# Shaping a minibinder against adenylyl-sulfate kinase

The target is adenylyl-sulfate kinase from Desulfovibrionaceae. Its site combines loops and neighbouring helices, with hydrophobic patches among charged side chains. An 86-residue minibinder meets it mainly through the binder's second and third helices. All structures and binding effects here are computed, not measured.

Target sequence: MEPKVIWITGLSGAGKTTMARQLAVQLEGKGLSPVLLDGDAVREAIGDENCGHDRHCRLVNAYRICRLAKMIADQGRIVIVATMSLFHEIHEWNRANYPSYYEVLLECDADVLKQRDSKGHYGRGENLPGIDIVPELPLKADIVLCNMDFSVPPEQLANDVIMGIEGKLS

Starting binder: GQKERERELAEEVLEVIRRAIRGEIDKLEKEERLYEIVPEMKNKKLRISFAAFRKLVDYLPWMGVELDADEEVEEIRKEFEKVIEQ

Here is the predicted structure of the unmutated complex.
């Protein structure tokens, strides 16, 4: 398997964790030993109590994940990252700093956040004081997958990633 | 009938959402439960409506917004009922 880092991102938890686990299972079935870095798990393990949910702190945590992934990949392991780190500069760093990199966008309809209107508080960041994070979806994802209606099982999503990787190598 | 089955499935989804908002289950368990329940719904609009609200439930806490589980579940239930009655 050529990619040393497989990066799974997207706006929602629409199965990133489930797909990443299934991807690890399928790679293990090929005789490989992937390491899964879940963004929330890394944040919890570091436990930086002085960093909240603002853009600066999310970017700091995104770089922590990137650097941990590089550290593990440099030891010869395939790293699967599952995270919501939606920053263009992170995606650019990844492409510049990994020996090989495969980027997966698991996309849900971004406009769903704007459709929550029962109280006028959801779906529009300008109505939430102290929240100014604008999602920067990957511009150069190697594959884009969507499973909003749960019609595709996580095994198939993971297989699609593997087939995409193998097709790129051809 | 089918509408009653869809209501039963919707209530199972709502309980998963409530427990997730309260922190009683983690995101992996939430996703596993949803993959057991949601595909049994025959109404595609109901599955998509659920996916939209699951996305909100995941995204808003990531943004630092604190959710009230009972209020969110009640609002989502109202949307499911509209879709089921169509």
């Amino acid at each position: 398997m050529e990619p040393k880092v497989i990066w799974i991102t997207g706006l929602s938890g629409a199965g990133k964790t489930t797909m990443a686990r299934q991807l690890a299972v399928q790679l293990e079935g090929k005789g490989l030993s992937p390491v899964l870095l879940d963004g929330d798990a890394v944040r919890e393990a570091i436990g930086d109590e002085n960093c909240g949910h603002d853009r600066h702190c999310r970017l700091v945590n995104a770089y922590r994940i990137c650097r941990l992934a590089k550290m593990i990949a440099d030891q010869g392991r395939i790293v699967i990252v599952a995270t919501m780190s939606l920053f263009h500069e992170i995606h650019e760093w990844n492409r510049a700093n990994y020996p090989s990199y495969y980027e997966v966008l698991l996309e849900c309809d971004a406009d769903v956040l704007k459709q929550r209107d029962s109280k006028g508080h959801y779906g529009r960041g300008e109505n939430l004081p102290g929240i100014d994070i604008v999602p920067e979806l990957p511009l150069k994802a190697d594959i884009v997958l969507c499973n909003m209606d749960f019609s595709v099982p996580p095994e198939q999503l993971a297989n699609d990633v593997i087939m995409g990787i193998e097709g790129k190598l051809s | 009938g089918q509408k009653e089955r869809e209501r039963e499935l919707a209530e199972e989804v709502l309980e998963v959402i409530r427990r997730a908002i309260r922190g009683e289950i983690d995101k992996l368990e939430k996703e596993e439960r949803l993959y057991e329940i949601v595909p049994e719904m025959k109404n595609k609009k109901l599955r998509i409506s659920f996916a939209a609200f699951r996305k909100l439930v995941d995204y808003l806490p990531w943004m630092g917004v604190e959710l009230d589980a009972d209020e969110e579940v009640e609002e989502i239930r109202k949307e499911f009922e509209k879709v089921i009655e169509q």

Each candidate makes substitutions in the best design so far and is compared with it. Substitutions carry forward only where stated.

## The glycine-bearing loop and its surroundings

What do Glu31Ser, Lys44Ile and Leu60Gln do to the starting binder?

Result: Computed binding goes down. On binder helix 2, Ser31 keeps a hydrogen bond to target Thr18 but loses glutamate's contacts with Gly15 and the Thr18 backbone, and the binder shifts. Serine may be too short, though the other substitutions could contribute.

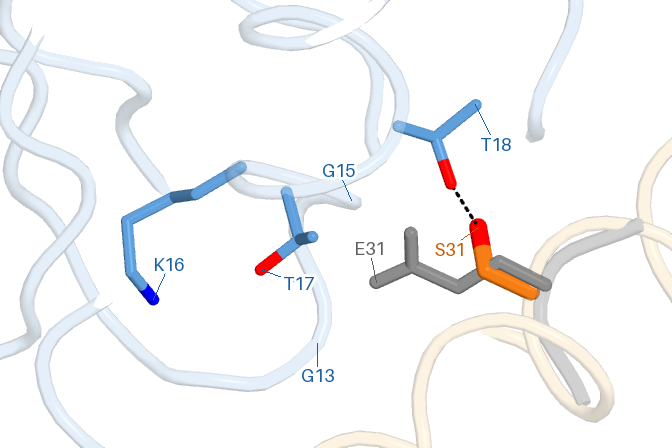
Glu31Ser, with the old side chain gray, the new one orange, and target residues including Gly15 and Thr18 blue. Only one of the repeated predictions is pictured each time, with dashes for its possible hydrogen bonds; some don't hold up in repeat predictions, and the text doesn't count them.

How does the binder fare with Asp58Pro and Glu72Ile?

Result: It scores far below the start. Binder Asp58 only grazed target Gly13, Glu72 had no lasting partner, and the candidate cannot be placed reliably. Proline, lacking a backbone amide hydrogen, may disrupt helix 3.

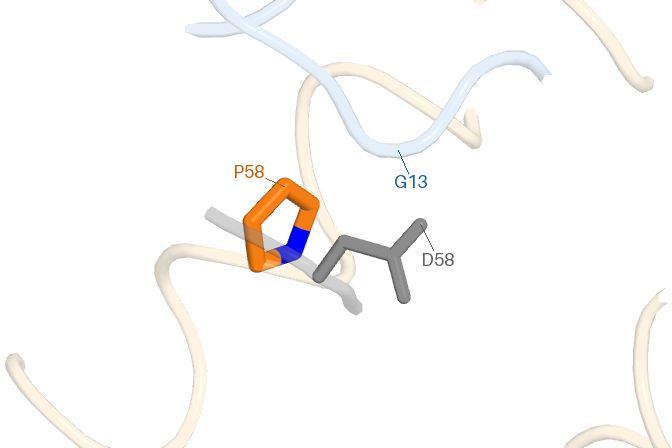
Asp58Pro, overlaid on the earlier pose beside target Gly13.

What follows from Tyr59Leu, Trp62Phe and Met63Tyr?

Result: Predicted affinity decreases sharply. The original helix 3 residues covered a largely hydrophobic target patch including Leu11, Met84, Ile133 and Pro135. The replacements may fit it poorly, but no dependable pose emerges to show how.

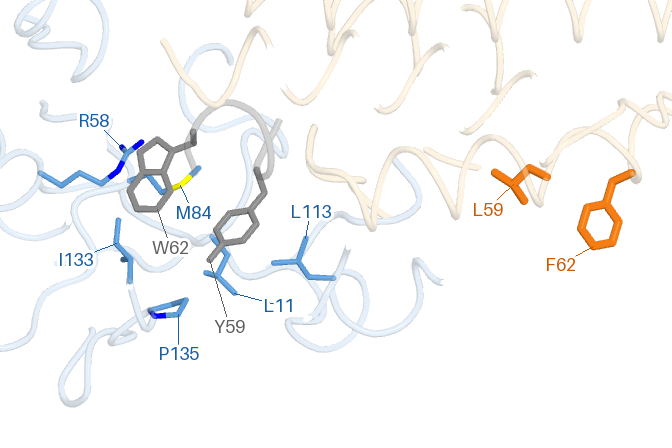
Trp62Phe and Tyr59Leu on the earlier pose, near target Leu11, Arg58 and Met84.

What about Lys44Arg with Asp58Phe?

Result: This candidate is less likely to bind, by the model. Binder Lys44 and Asp58 only brushed target Asp149 and Gly13, respectively, and the new placement is uncertain, so contacts do not explain the decline.

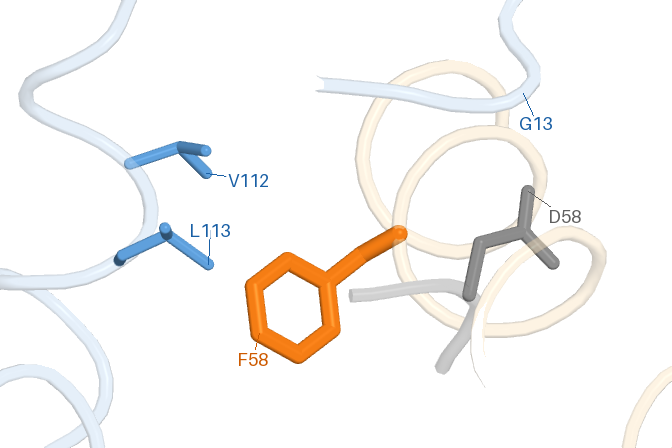
Asp58Phe on the earlier pose, near target Gly13, Val112 and Leu113.

Do Leu28Glu and Arg54Val change the prediction?

Result: Computed binding stays about level, and neither is kept. Binder Glu28 preserves leucine's packing against target Thr17 and Arg21 and adds a salt bridge to Arg21. Binder Val54 gives up arginine's contacts with target Ala14 and Phe150, so gain and loss may cancel.

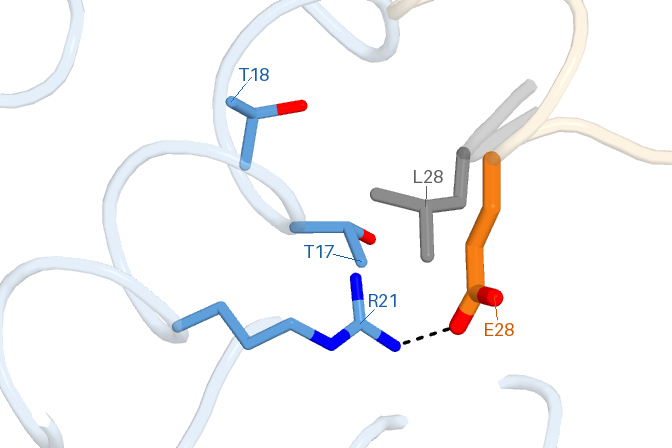
Leu28Glu beside target Thr17, Thr18 and Arg21.

## Along the binder's third helix

What happens with Ala51Leu and Leu67Ile?

Result: Predicted affinity decreases. Binder Ala51 rested against target Met148, while Leu67, in a binder loop, made no stable contact. Leucine may crowd position 51, but the pose is too uncertain to tell.

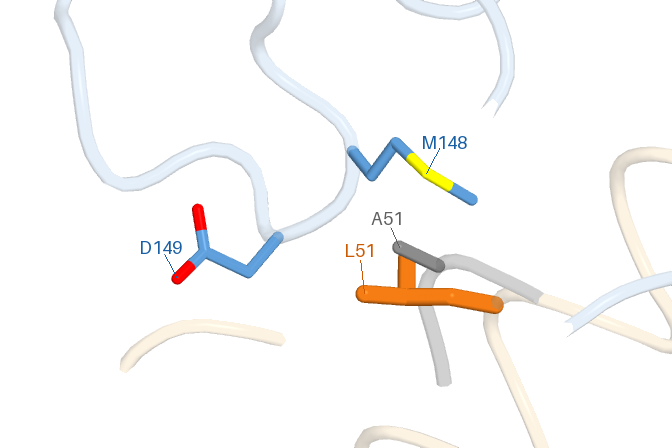
Ala51Leu beside target Met148 and Asp149.

How do Ala51Asn, Arg54Val and Leu56Tyr compare?

Result: Computed binding goes up, and all three carry forward. Where leucine made glancing contact, binder Tyr56 lies against target Leu113, Arg116 and Tyr122. Binder Asn51 reaches target Phe150 as well as Met148, and Val54 trades Ala14 and Phe150 for Gly13. The broad aromatic ring plausibly helps, though its effect is not isolated.

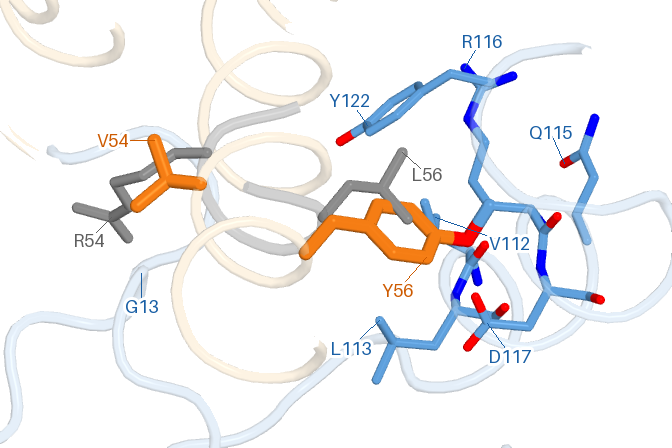
Leu56Tyr and Arg54Val with target Gly13, Leu113, Arg116 and Tyr122.

What is the effect of Tyr59Arg and Glu75Gln?

Result: The candidate scores below the best design so far. Binder Arg59 keeps target Leu11 and Pro135 but exchanges Ile133 for Met84 and Tyr122, while binder position 75 loses its contact with Tyr122. A charge in such nonpolar surroundings may be costly.

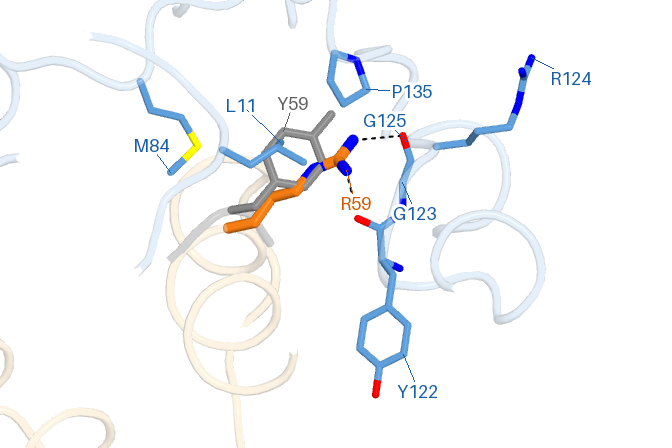
Tyr59Arg among target Leu11, Met84, Tyr122 and Pro135.

Where do Lys55Leu and Tyr59Pro lead?

Result: Binding becomes less likely, by the model. Binder Leu55 touches target Ser12 and Met148 but cannot reproduce lysine's salt bridge to Glu107. Binder Pro59 loses target Ile133 and Pro135 and may also strain its helix.

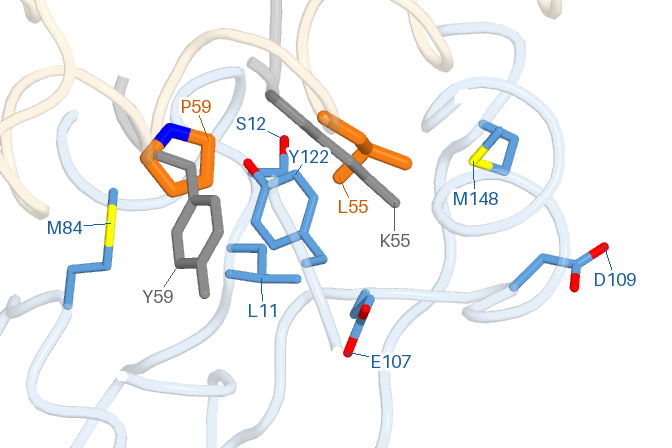
Tyr59Pro and Lys55Leu near target Leu11, Ser12, Glu107 and Met148.

What comes of Lys44Asn, Met63Trp and Leu67Trp?

Result: Computed binding goes down steeply. Binder position 63 leaves target Arg58 and Ile131 for His121, and binder residues 44, 47 and 48 lose contacts with target Asp149. Added bulk at one end of helix 3 may unsettle the other, although Asn44 could also be responsible.

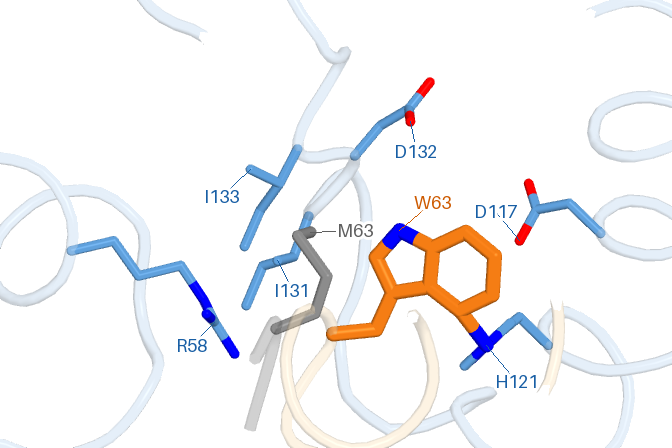
Met63Trp with target Arg58, His121 and Ile131.

How does the design respond to Val38His, Tyr56Gln and Tyr59Met?

Result: Its predicted affinity decreases. Binder His38, still against target Phe150, gains a hydrogen bond to the Asp149 backbone as binder Arg47 loses its own. Gln56 only skims the target surface that tyrosine covered, and Met59 loses target Ile133 and Pro135. Lost aromatic packing may outweigh the new contacts.

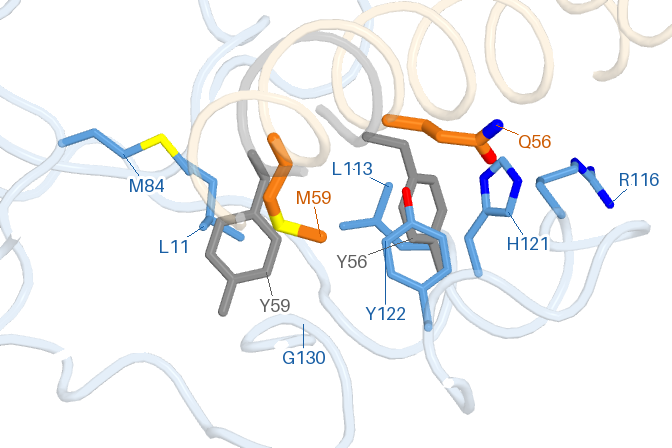
Tyr59Met and Tyr56Gln near target Leu11, Leu113, Arg116 and Tyr122.

What do Arg47Lys, Ile48Glu and Tyr59Asn bring?

Result: This candidate is much less likely to bind, by the model. Binder Lys47, though still positive, loses arginine's salt bridge and backbone hydrogen bond with target Asp149. Binder Glu48 gives up packing against target Met148 and Asp149, perhaps through charge repulsion, and the smaller Asn59 no longer covers target Ile133 or Pro135.

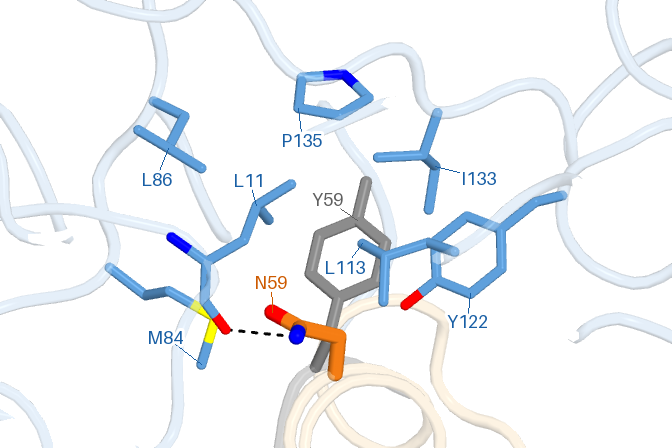
Tyr59Asn among target Leu11, Leu113, Ile133 and Pro135.

## Around target Arg116 and Phe150

What changes with Phe53His and Pro61Gly?

Result: Predicted affinity increases, and both are kept. Binder Phe53 leaned on target Arg116 and Tyr122, whereas histidine offers a ring nitrogen and hydrogen-bonds to Arg116. Binder position 61 stays at the fringe of target His53. Either the new bond or a freer backbone could account for the gain.

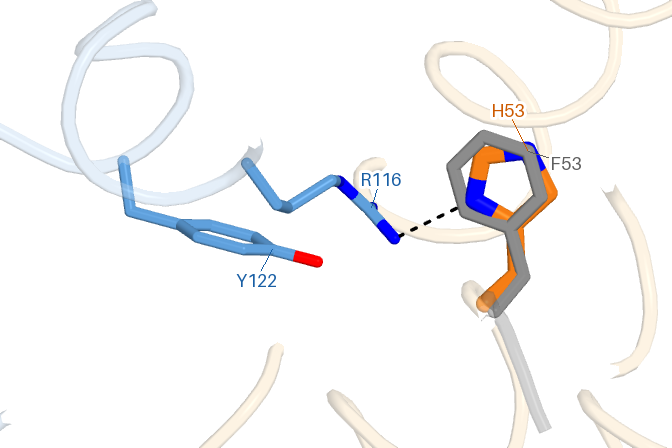
Phe53His beside target Arg116 and Tyr122.

How do Phe50Ile and Met63Leu fare?

Result: The pair scores above the best design so far and carries forward. Binder Ile50 settles against target Phe150, where phenylalanine no longer had a steady contact. Binder Leu63 gives up methionine's packing with target Ile131 and Asp132 and touches the target only lightly. This suggests, without proving, that position 50 supplies the benefit.

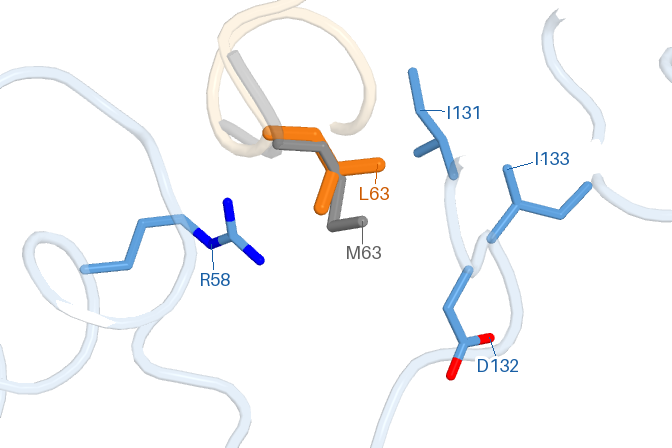
Met63Leu near target Arg58, Ile131, Asp132 and Ile133.

## Across the binder's second and third helices

What happens with Lys27Val, Val38Ala and Tyr59Asn?

Result: Computed binding goes far down. Binder Val27 cannot keep lysine's salt bridge to target Asp40, although Ala38 still meets target Phe150. Binder Asn59 rests against target Met84, abandoning the broad patch that included Leu11, Leu86 and Pro135. Both losses probably matter.

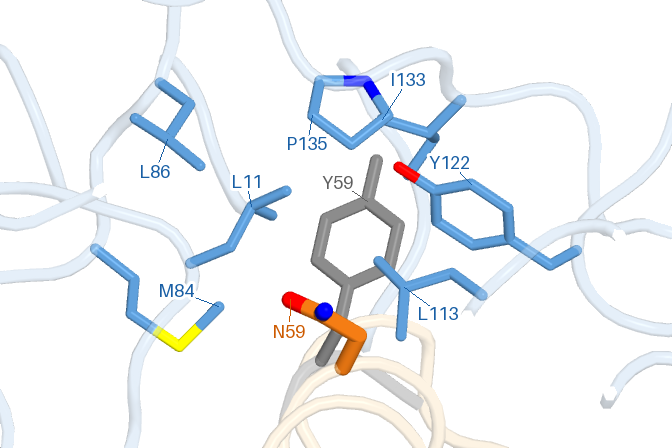
Tyr59Asn with target Leu11, Met84, Leu86 and Pro135.

What is the effect of Tyr35Ile, Tyr56Ala and Leu60Phe?

Result: Predicted affinity decreases greatly. Binder Tyr35 hydrogen-bonded to target Asn147 and lay against Ala14, Phe150 and Pro154. Binder Tyr56 covered target Leu113, Arg116 and Tyr122, while Leu60 made little contact. Removing both tyrosines may remove anchors, but the candidate has no reliable pose to confirm this.

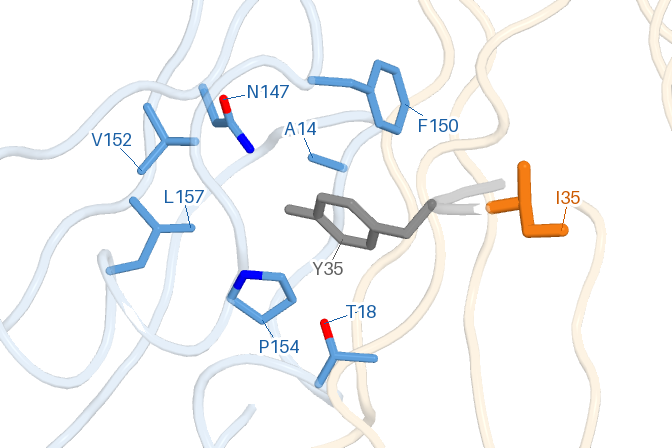
Tyr35Ile on the earlier pose, near target Ala14, Asn147, Phe150 and Pro154.

## The whole interface

The overall best design combines Phe50Ile, Ala51Asn, Phe53His, Arg54Val, Leu56Tyr, Pro61Gly and Met63Leu. It scores far above the start, and its interface is predicted with confidence.

Final binder: GQKERERELAEEVLEVIRRAIRGEIDKLEKEERLYEIVPEMKNKKLRISINAHVKYVDYLGWLGVELDADEEVEEIRKEFEKVIEQ

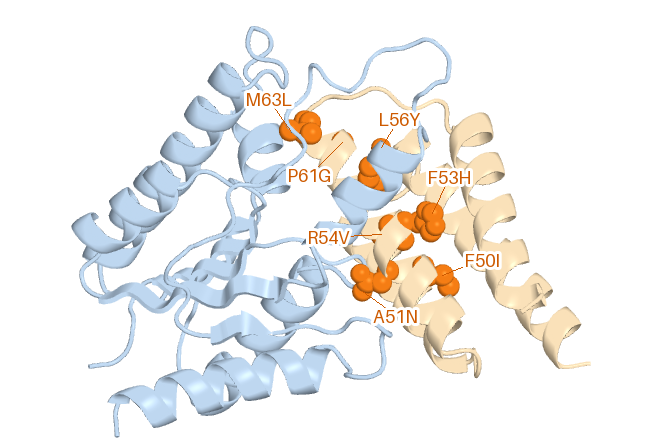
The final complex, with the target pale blue, the binder pale orange and side chains that differ from the start as orange spheres.

The predictions favor aromatic anchors on the binder: Tyr35 by target Asn147 and Phe150, Tyr56 by Leu113 and Tyr122, Tyr59 by Leu11 and Pro135, and Trp62 by Arg58 and Met84. Aliphatic side chains at binder positions 48 and 50 suit target Met148 and Phe150.

They also favor polar groups with suitable reach. Binder Lys27 and Arg47 pair with target Asp40 and Asp149, and binder His53 bonds to target Arg116. Binder Glu31, Asn51 and Lys55 hydrogen-bond to the target's backbone.

Predicted binding is poorer in candidates that replace the aromatic anchors, shorten those long charged side chains, put proline at binder position 58 or 59, or place a large ring at 63. Because every candidate combines substitutions, these preferences for individual positions remain inferences.